Substitutions in a minibinder against glycine cleavage system H protein

The surface of glycine cleavage system H protein that this binder covers is made of strands, their adjoining loops and a short piece of helix. Valine and phenylalanine side chains form a hydrophobic patch, bordered by acidic residues, a lysine and exposed backbone. The binder, 82 residues long, lays two helices across it.

Target sequence: MNIPEDLRYTKDHEWVKLLDDGSTALAGITDFAQSELGDIVFVELKAPGTKLKAHEVFGTVEAVKTVADLFAPIAGELVGINEALDAAEVVNTDPYGEGWLVKIKVDDAKAVEELLDAASYRQLIGA

Starting binder sequence: SEFEQFDEENDTVEQIFGMIARAMQLAYRIYRRNKGDPEIRRQFERLIRILRQIKEVEPGSPAFRRLAREFFDVAIWFLQFQ

Computed backbone of the complex, before any changes:
């Protein structure tokens, strides 16, 4: 089970990476989440420009046997969608790399530091 | 295509789920690459509705197999865009 040490995590199994500009974050689902969902067939996301509160649903991941809501890991504005998601299976094969889902212009970058670190997330999922 | 050869009565539940995954992934790719085409969008949304109905019935039941047939009938339409 891969849990990169340079990311932040939520109890809803989403990861966050603050980019070098200090105000934009990438987000996606964890390796644990993709393994629990199985084969992902598509991802439905709200449009760029959408304002998000923390924990607000911003999309869904459709797998063959189940569907999961995506919860905004932090408050901000959705500013980008991963165009590679036309091959939705990249979320299964590379959830922390090519399988990123959205870019969020964060309202407060300090909120990212309040999310779970890798050790805390590992403890949460029992790894 | 495997979708055209779908055997409603004899394909196993696991074969059907595998075929569904591959058909949805193909249709989604076509849908994403053809943004703004209303017919592709309508057919993709129809696939989503049928897939969600499949998830609500007992795997392997007559209803499951009938819904899988309906699903693949729509999925075949997407083959023209390969």
């Amino acid at each position: 089970m891969n849990i990169p040490e340079d990311l932040r995590y939520t109890k809803d199994h989403e990861w966050v990476k603050l980019l070098d500009d200090g105000s934009t974050a990438l987000a996606g689902i964890t390796d644990f989440a993709q393994s629990e969902l199985g084969d992902i067939v598509f991802v439905e996301l709200k449009a760029p420009g959408t304002k998000l509160k923390a924990h607000e649903v911003f999309g869904t991941v459709e797998a063959v046997k189940t569907v999961a809501d995506l919860f905004a890991p932090i408050a901000g504005e959705l500013v980008g969608i991963n165009e590679a998601l036309d091959a939705a299976e990249v979320v299964n094969t590379d959830p922390y790399g090519e399988g990123w889902l959205v870019k969020i212009k964060v309202d407060d970058a300090k909120a990212v530091e309040e999310l779970l670190d890798a050790a805390s997330y590992r403890q949460l999922i029992g790894a | 295509s495997e979708f055209e050869q779908f055997d409603e009565e004899n394909d196993t539940v696991e074969q059907i789920f595998g075929m569904i995954a591959r058909a949805m992934q193909l249709a989604y790719r076509i849908y994403r690459r053809n943004k703004g085409d209303p017919e592709i969008r309508r057919q993709f949304e129809r696939l989503i509705r049928i897939l969600r109905q499949i998830k609500e019935v007992e795997p392997g039941s007559p209803a499951f197999r009938r819904l899988a047939r309906e699903f693949f009938d729509v999925a075949i339409w997407f083959l023209q865009f390969q």

The structures and binding outcomes described here all come from computational prediction, and none has been measured.

At the start, the binder's first helix reaches from the target's Val64 and Lys65, past Phe42, to Asp86 and Glu89. Its second helix covers the target's Phe42 and the stretch from Glu62 to Thr66. Each candidate is built on the working design, meaning the best so far, and compared with it. Substitutions are carried forward only when their candidate comes out ahead.

1. F17L with R32P comes out far behind in the prediction. In the binder's first helix, Phe17 rests against the target's Val64 and Lys65, while Arg32 forms a salt bridge with its Glu83 and hydrogen bonds to nearby backbone. The candidate cannot be placed reliably. Proline may distort the helix, but its effect cannot be separated from the loss of the aromatic ring.

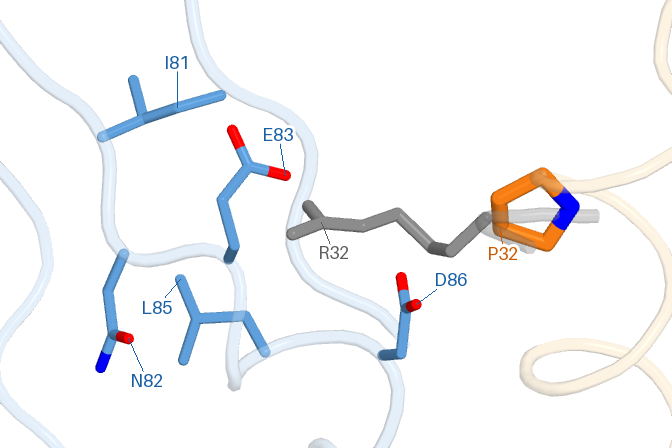
R32P near the target's Asn82, Glu83 and Asp86, with the old side chain in gray, the new one in orange and target residues in blue. These views use one predicted model apiece and draw its polar contacts as dashes; a bond that most other predictions lack is treated as absent in the text.

2. With E14A and Q25Y, the candidate is expected to be a weaker binder. The binder's Glu14 pairs with the target's Lys65, and its Gln25 hydrogen bonds to the target backbone at Ile40. Alanine has no charge and tyrosine no side-chain amide, so either loss could matter, though the new arrangement is uncertain.

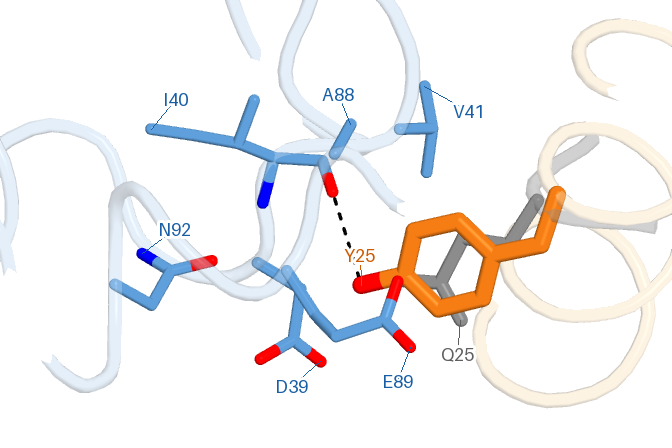
Q25Y beside the target's Ile40, Val41 and Glu89.

3. Combining E14W and L51Y is predicted to be harmful. Tryptophan removes the charge facing the target's Lys65, and tyrosine puts a ring in the second helix where leucine lies against the target's Glu62. Crowding is plausible, but there is no dependable model of the complex to confirm it.

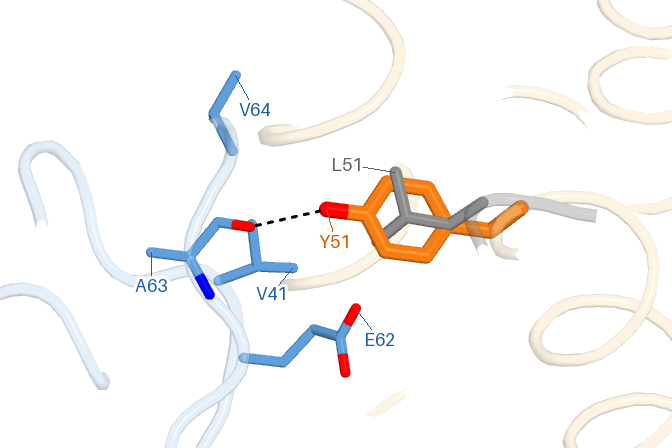
L51Y with the target's Val41, Glu62 and Val64.

4. F17Y with Y28W comes out far ahead in the prediction. The binder's Tyr17 keeps phenylalanine's contacts with the target's Val64 and Lys65. At position 28, both rings touch the target's Phe42 and Asp86, but tryptophan trades a hydrogen bond to the Val43 backbone for packing against that residue and bonds to the backbone of Leu85 and Asp86. The larger ring may fit this hydrophobic edge better, although neither substitution is tested alone. Both enter the working design.

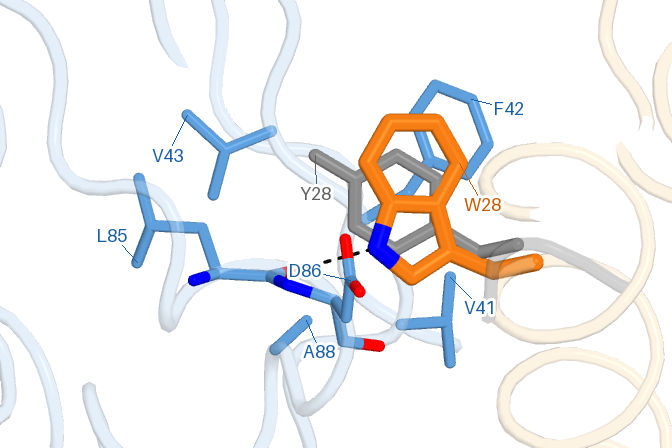
Y28W among the target's Phe42, Val43, Leu85 and Asp86.

5. R33I and R52K together are predicted to be very damaging. The binder's Arg33 now only grazes the target's Asp86, whereas its Arg52 forms a salt bridge with the target's Glu62. Lysine keeps the charge but lacks arginine's reach and forked tip. That may matter, but with paired substitutions and no trustworthy placement, the cause stays open.

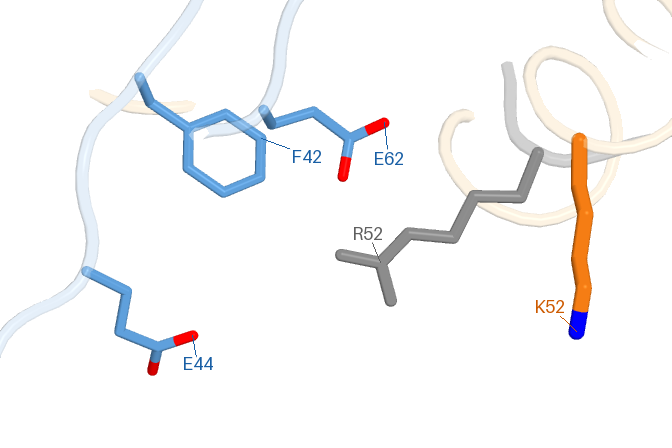
R52K near the target's Phe42, Glu44 and Glu62.

6. R32M alone gives what is expected to be a much weaker binder. Methionine still lies against the target's Asp86 but cannot keep arginine's salt bridge to it. The binder's Arg33 picks up a bridge to that aspartate, which apparently does not compensate in this background.

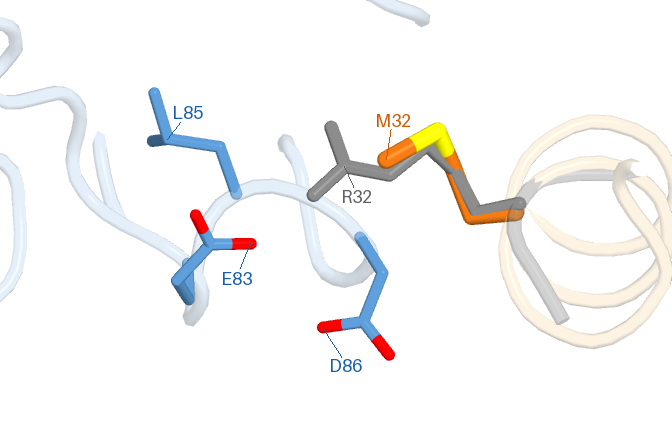
R32M beside the target's Glu83, Leu85 and Asp86.

7. K55I is predicted to be highly harmful. From the second helix, the binder's Lys55 pairs with the target's Glu62 and hydrogen bonds to its backbone at Ala63 and Thr66. Isoleucine preserves only the packing against the target's Lys65 and Thr66, and the binder's Glu14 loses its salt bridge too. This site seems to need lysine's charged tip as well as its hydrocarbon stem.

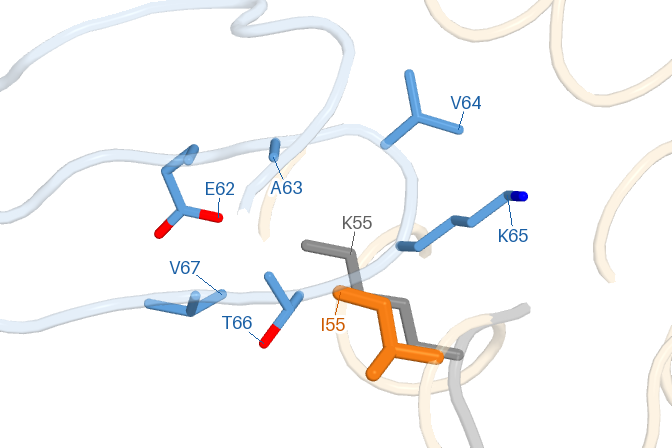
K55I along the target's stretch from Glu62 to Val67.

8. L51W puts the candidate far behind in the prediction. The binder's Leu51 fits against the target's Glu62, and with tryptophan there, no convincing complex emerges. The double ring is probably too large for the space between helix and target.

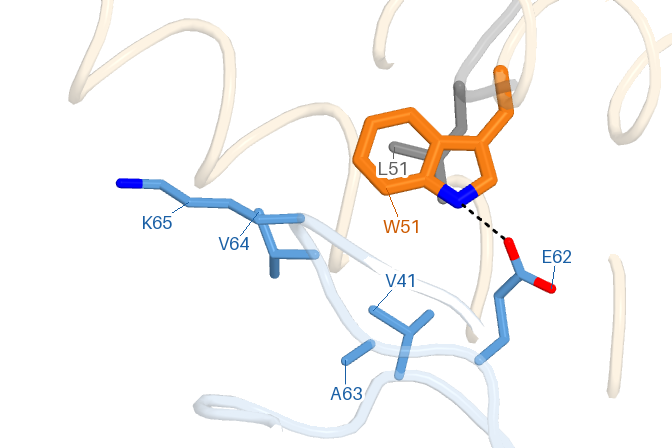
L51W facing the target's Val41, Glu62 and Val64.

9. L51V is predicted to be damaging. Valine only brushes the target's Glu62, where leucine made firm contact, and the binder's Gln25 loses its hydrogen bond to the target's Ile40 backbone. A shorter side chain appears to underfill the site and may let the binder shift.

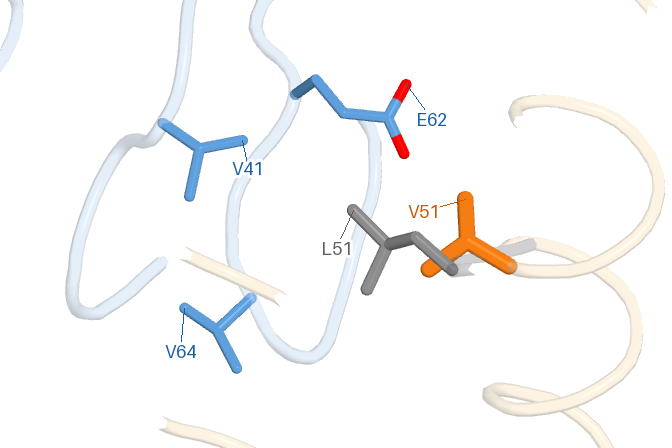
L51V opposite the target's Val41, Glu62 and Val64.

10. The candidate carrying A21M and R29N is expected to be a far weaker binder. In the first helix, the small Ala21 sits against the target's Asp39, and Arg29 pairs with the target's Glu89. Methionine could crowd the first site and asparagine removes the charge at the second, but the modelled complex is too uncertain to show either effect.

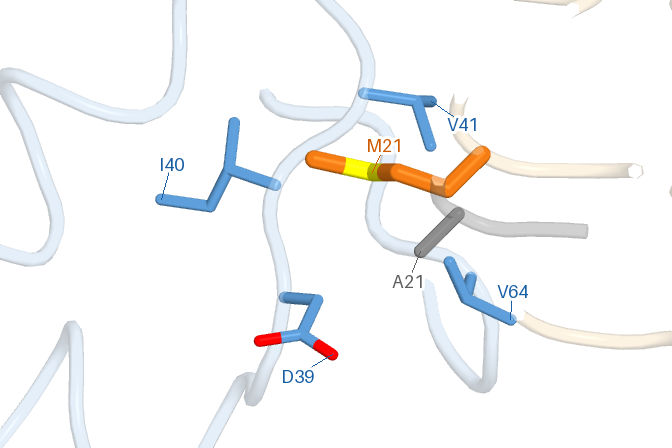
A21M near the target's Asp39, Ile40 and Val41.

11. Y17Q with M24Y is predicted to be severely damaging. The binder's Tyr17 covers the target's Val64 and Lys65, and its Met24 lies on the target's Val41 and Phe42. The candidate finds no reliable position. Glutamine offers less hydrophobic surface than a ring, and rigid tyrosine may not settle where flexible methionine does.

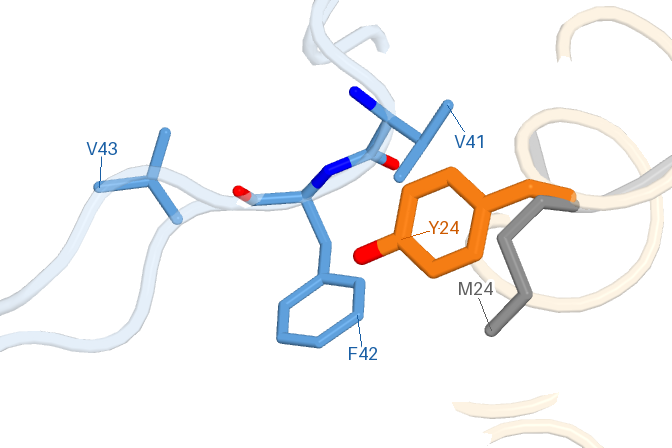
M24Y, overlaid on the earlier design's pose, with the target's Val41, Phe42 and Val43.

12. I48V is predicted to be strongly advantageous. Valine, one carbon smaller, keeps this second-helix position in contact with the target's Phe42. The binder's Trp28 and Arg29 gain contacts with the target's Glu44 and Asp86 respectively, while its Ala21 leaves the target's Asp39. Less bulk may let the helices seat better, though these modest changes do not fully explain so large a gain. Val48 joins the working design.

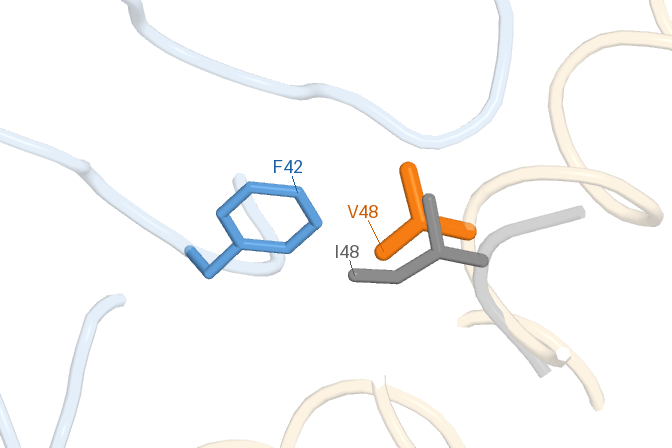
I48V next to the target's Phe42.

13. Q25L and F44M together come out far behind in the prediction. The binder's Leu25 still touches the target's Val41 but cannot make glutamine's hydrogen bond to the Ile40 backbone. Methionine at 44 meets the target's Phe42, as phenylalanine did. The binder's Trp28 also loses its hold on the target's Val43, Leu85 and Asp86, suggesting that one or both substitutions unsettle the neighboring interface.

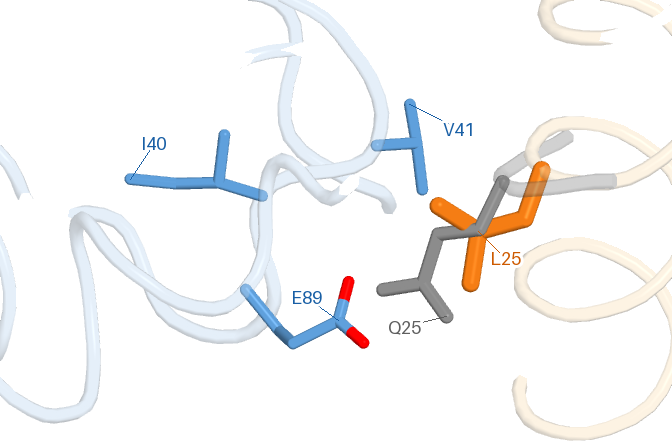
Q25L with the target's Ile40, Val41 and Glu89.

14. R32M, now in the presence of Val48, is predicted to be very harmful. Arginine here forms salt bridges with the target's Glu83 and Asp86, while methionine merely touches Asp86. The binder's Ala21 regains the target's Asp39, and its Trp28 loses the target's Glu44. As in candidate 6, the lost charge pairing is a likely cost.

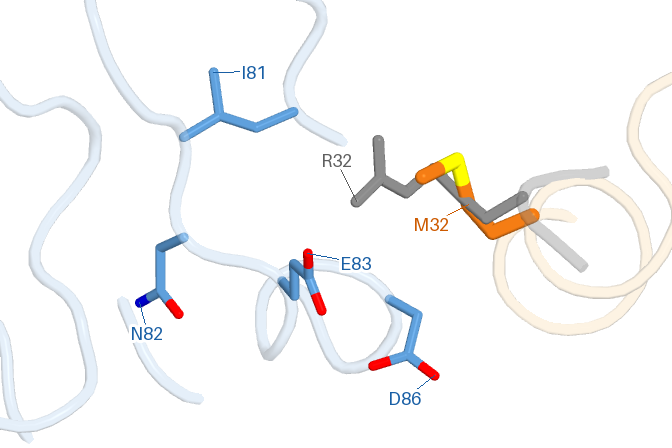
R32M near the target's Asn82, Glu83 and Asp86.

15. I20T with R52K is expected to make a much weaker binder. The binder's Ile20 lightly touches the target's Val64, and its Arg52 pairs with the target's Glu62. The new contacts cannot be assigned with confidence. Sharing R52K with candidate 5 casts suspicion on lysine, but threonine, more polar and less suited to helices than isoleucine, could also contribute.

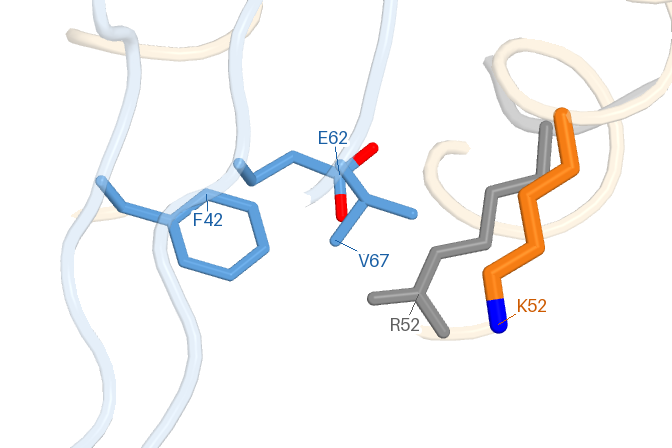
R52K beside the target's Phe42, Glu62 and Val67.

16. R29E with L51F falls far behind in the prediction. Glutamate gives up arginine's salt bridge to the target's Glu89 and brings negative charge close to its Asp86. Phenylalanine keeps leucine's contact with the target's Glu62 and adds Val64, yet the binder's Gln25 and Trp28 lose hydrogen bonds to the target backbone. Repulsion, added bulk or both may be responsible.

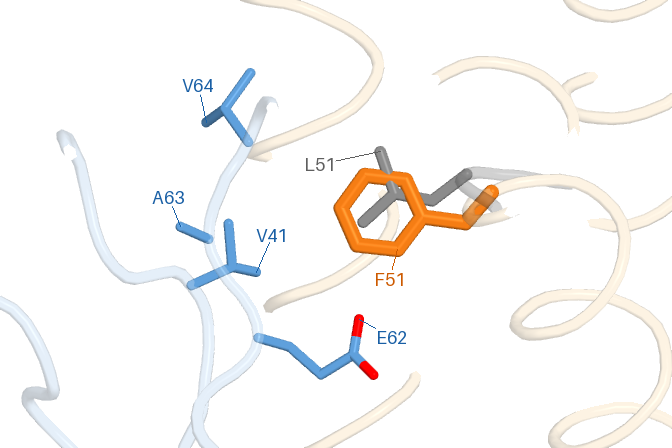
L51F among the target's Val41, Glu62, Ala63 and Val64.

17. With L51I, the candidate is expected to be a weaker binder. Leucine's solid contact with the target's Glu62 gives way to glancing ones with Val41, Glu62, Ala63 and Val64, and the binder's Lys55 loses its hydrogen bond to the target's Thr66 backbone. Because these side chains are isomers, shape seems to matter here as well as size.

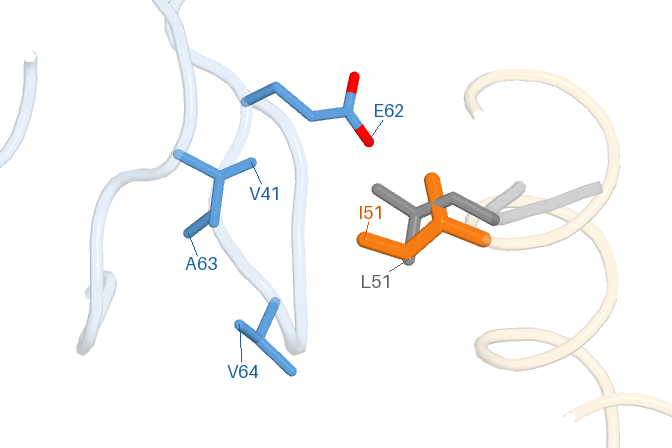
L51I facing the target's Val41, Glu62, Ala63 and Val64.

18. R32M with L47A comes out ahead in the prediction. Methionine again loses arginine's salt bridges and rests on the target's Asp86. The binder's Arg33 now pairs with that aspartate, and its Ala21 meets the target's Asp39. Only L47A separates this candidate from candidate 14, so it makes the difference when Met32 is present. Neither leucine nor alanine at 47 steadily touches the target, so the effect is presumably indirect, perhaps through packing within the binder. Both substitutions enter the working design.

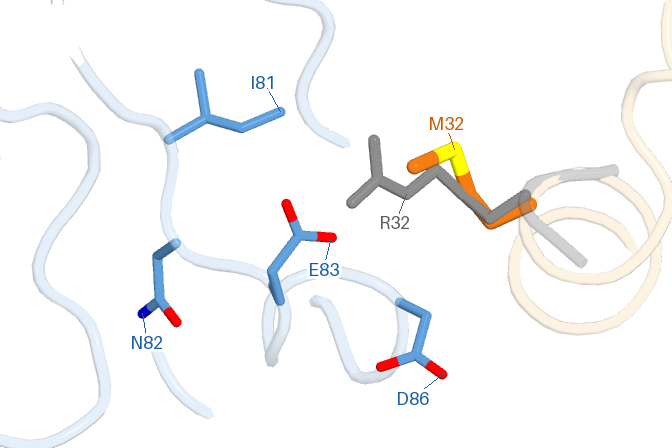
R32M with the target's Ile81, Asn82, Glu83 and Asp86.

19. R29L with V48L is predicted to be highly damaging. Leucine at 29 retains contact with the target's Asp86 but forfeits the salt bridge to Glu89. Leucine at 48 stays on the target's Phe42 and also reaches Glu62, restoring the bulk removed in candidate 12. Either change could account for the decline, and neither is kept.

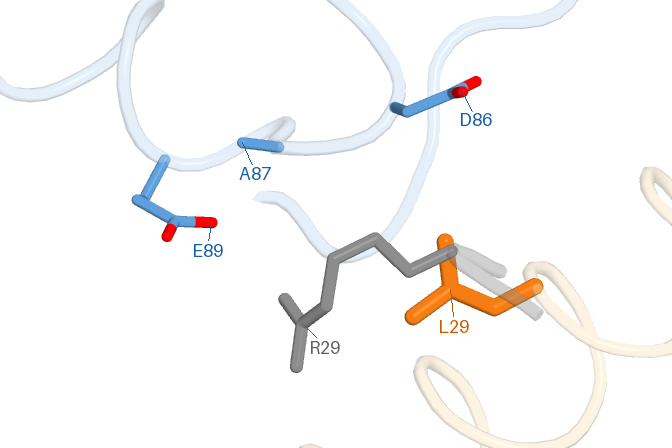
R29L beside the target's Asp86, Ala87 and Glu89.

The best design overall is candidate 18, which carries F17Y, Y28W, R32M, L47A and I48V and is expected to be a much stronger binder than the starting design. Its interface is predicted with confidence.

Final binder sequence: SEFEQFDEENDTVEQIYGMIARAMQLAWRIYMRNKGDPEIRRQFERAVRILRQIKEVEPGSPAFRRLAREFFDVAIWFLQFQ

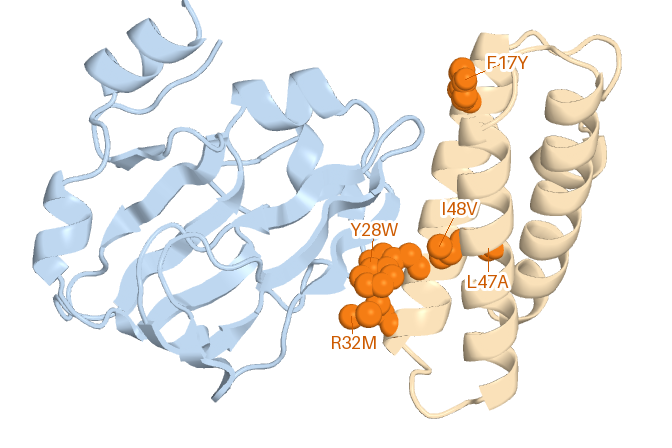
The whole final complex, with the target in pale blue, the binder in pale orange and side chains that differ from the start as orange spheres.

Against this target, the predictions favor closely fitted hydrophobic side chains around its Phe42, supplied by the binder's Met24, Trp28, Phe44 and a small valine at 48. Trp28, which also hydrogen bonds to the target backbone, is favored jointly with the binder's Tyr17, whose ring covers the target's Val64 and Lys65. At binder position 51, leucine fares better than larger, smaller or differently branched replacements.

Around that patch, the predictions favor positive charges and hydrogen bond donors: the binder's Arg52 and Lys55 at the target's Glu62, Arg29 at its Glu89, Arg33 at its Asp86, and Gln25 at its Ile40 backbone. The evidence is most direct for Lys55, since the others change only in pairs. At binder position 32, arginine is preferred to methionine unless alanine at 47 accompanies the change. The predictions argue against extra bulk at position 51 and against stripping charge from the partners of the acidic border. Less directly, they also discourage an acidic side chain facing that border and a proline within the first helix.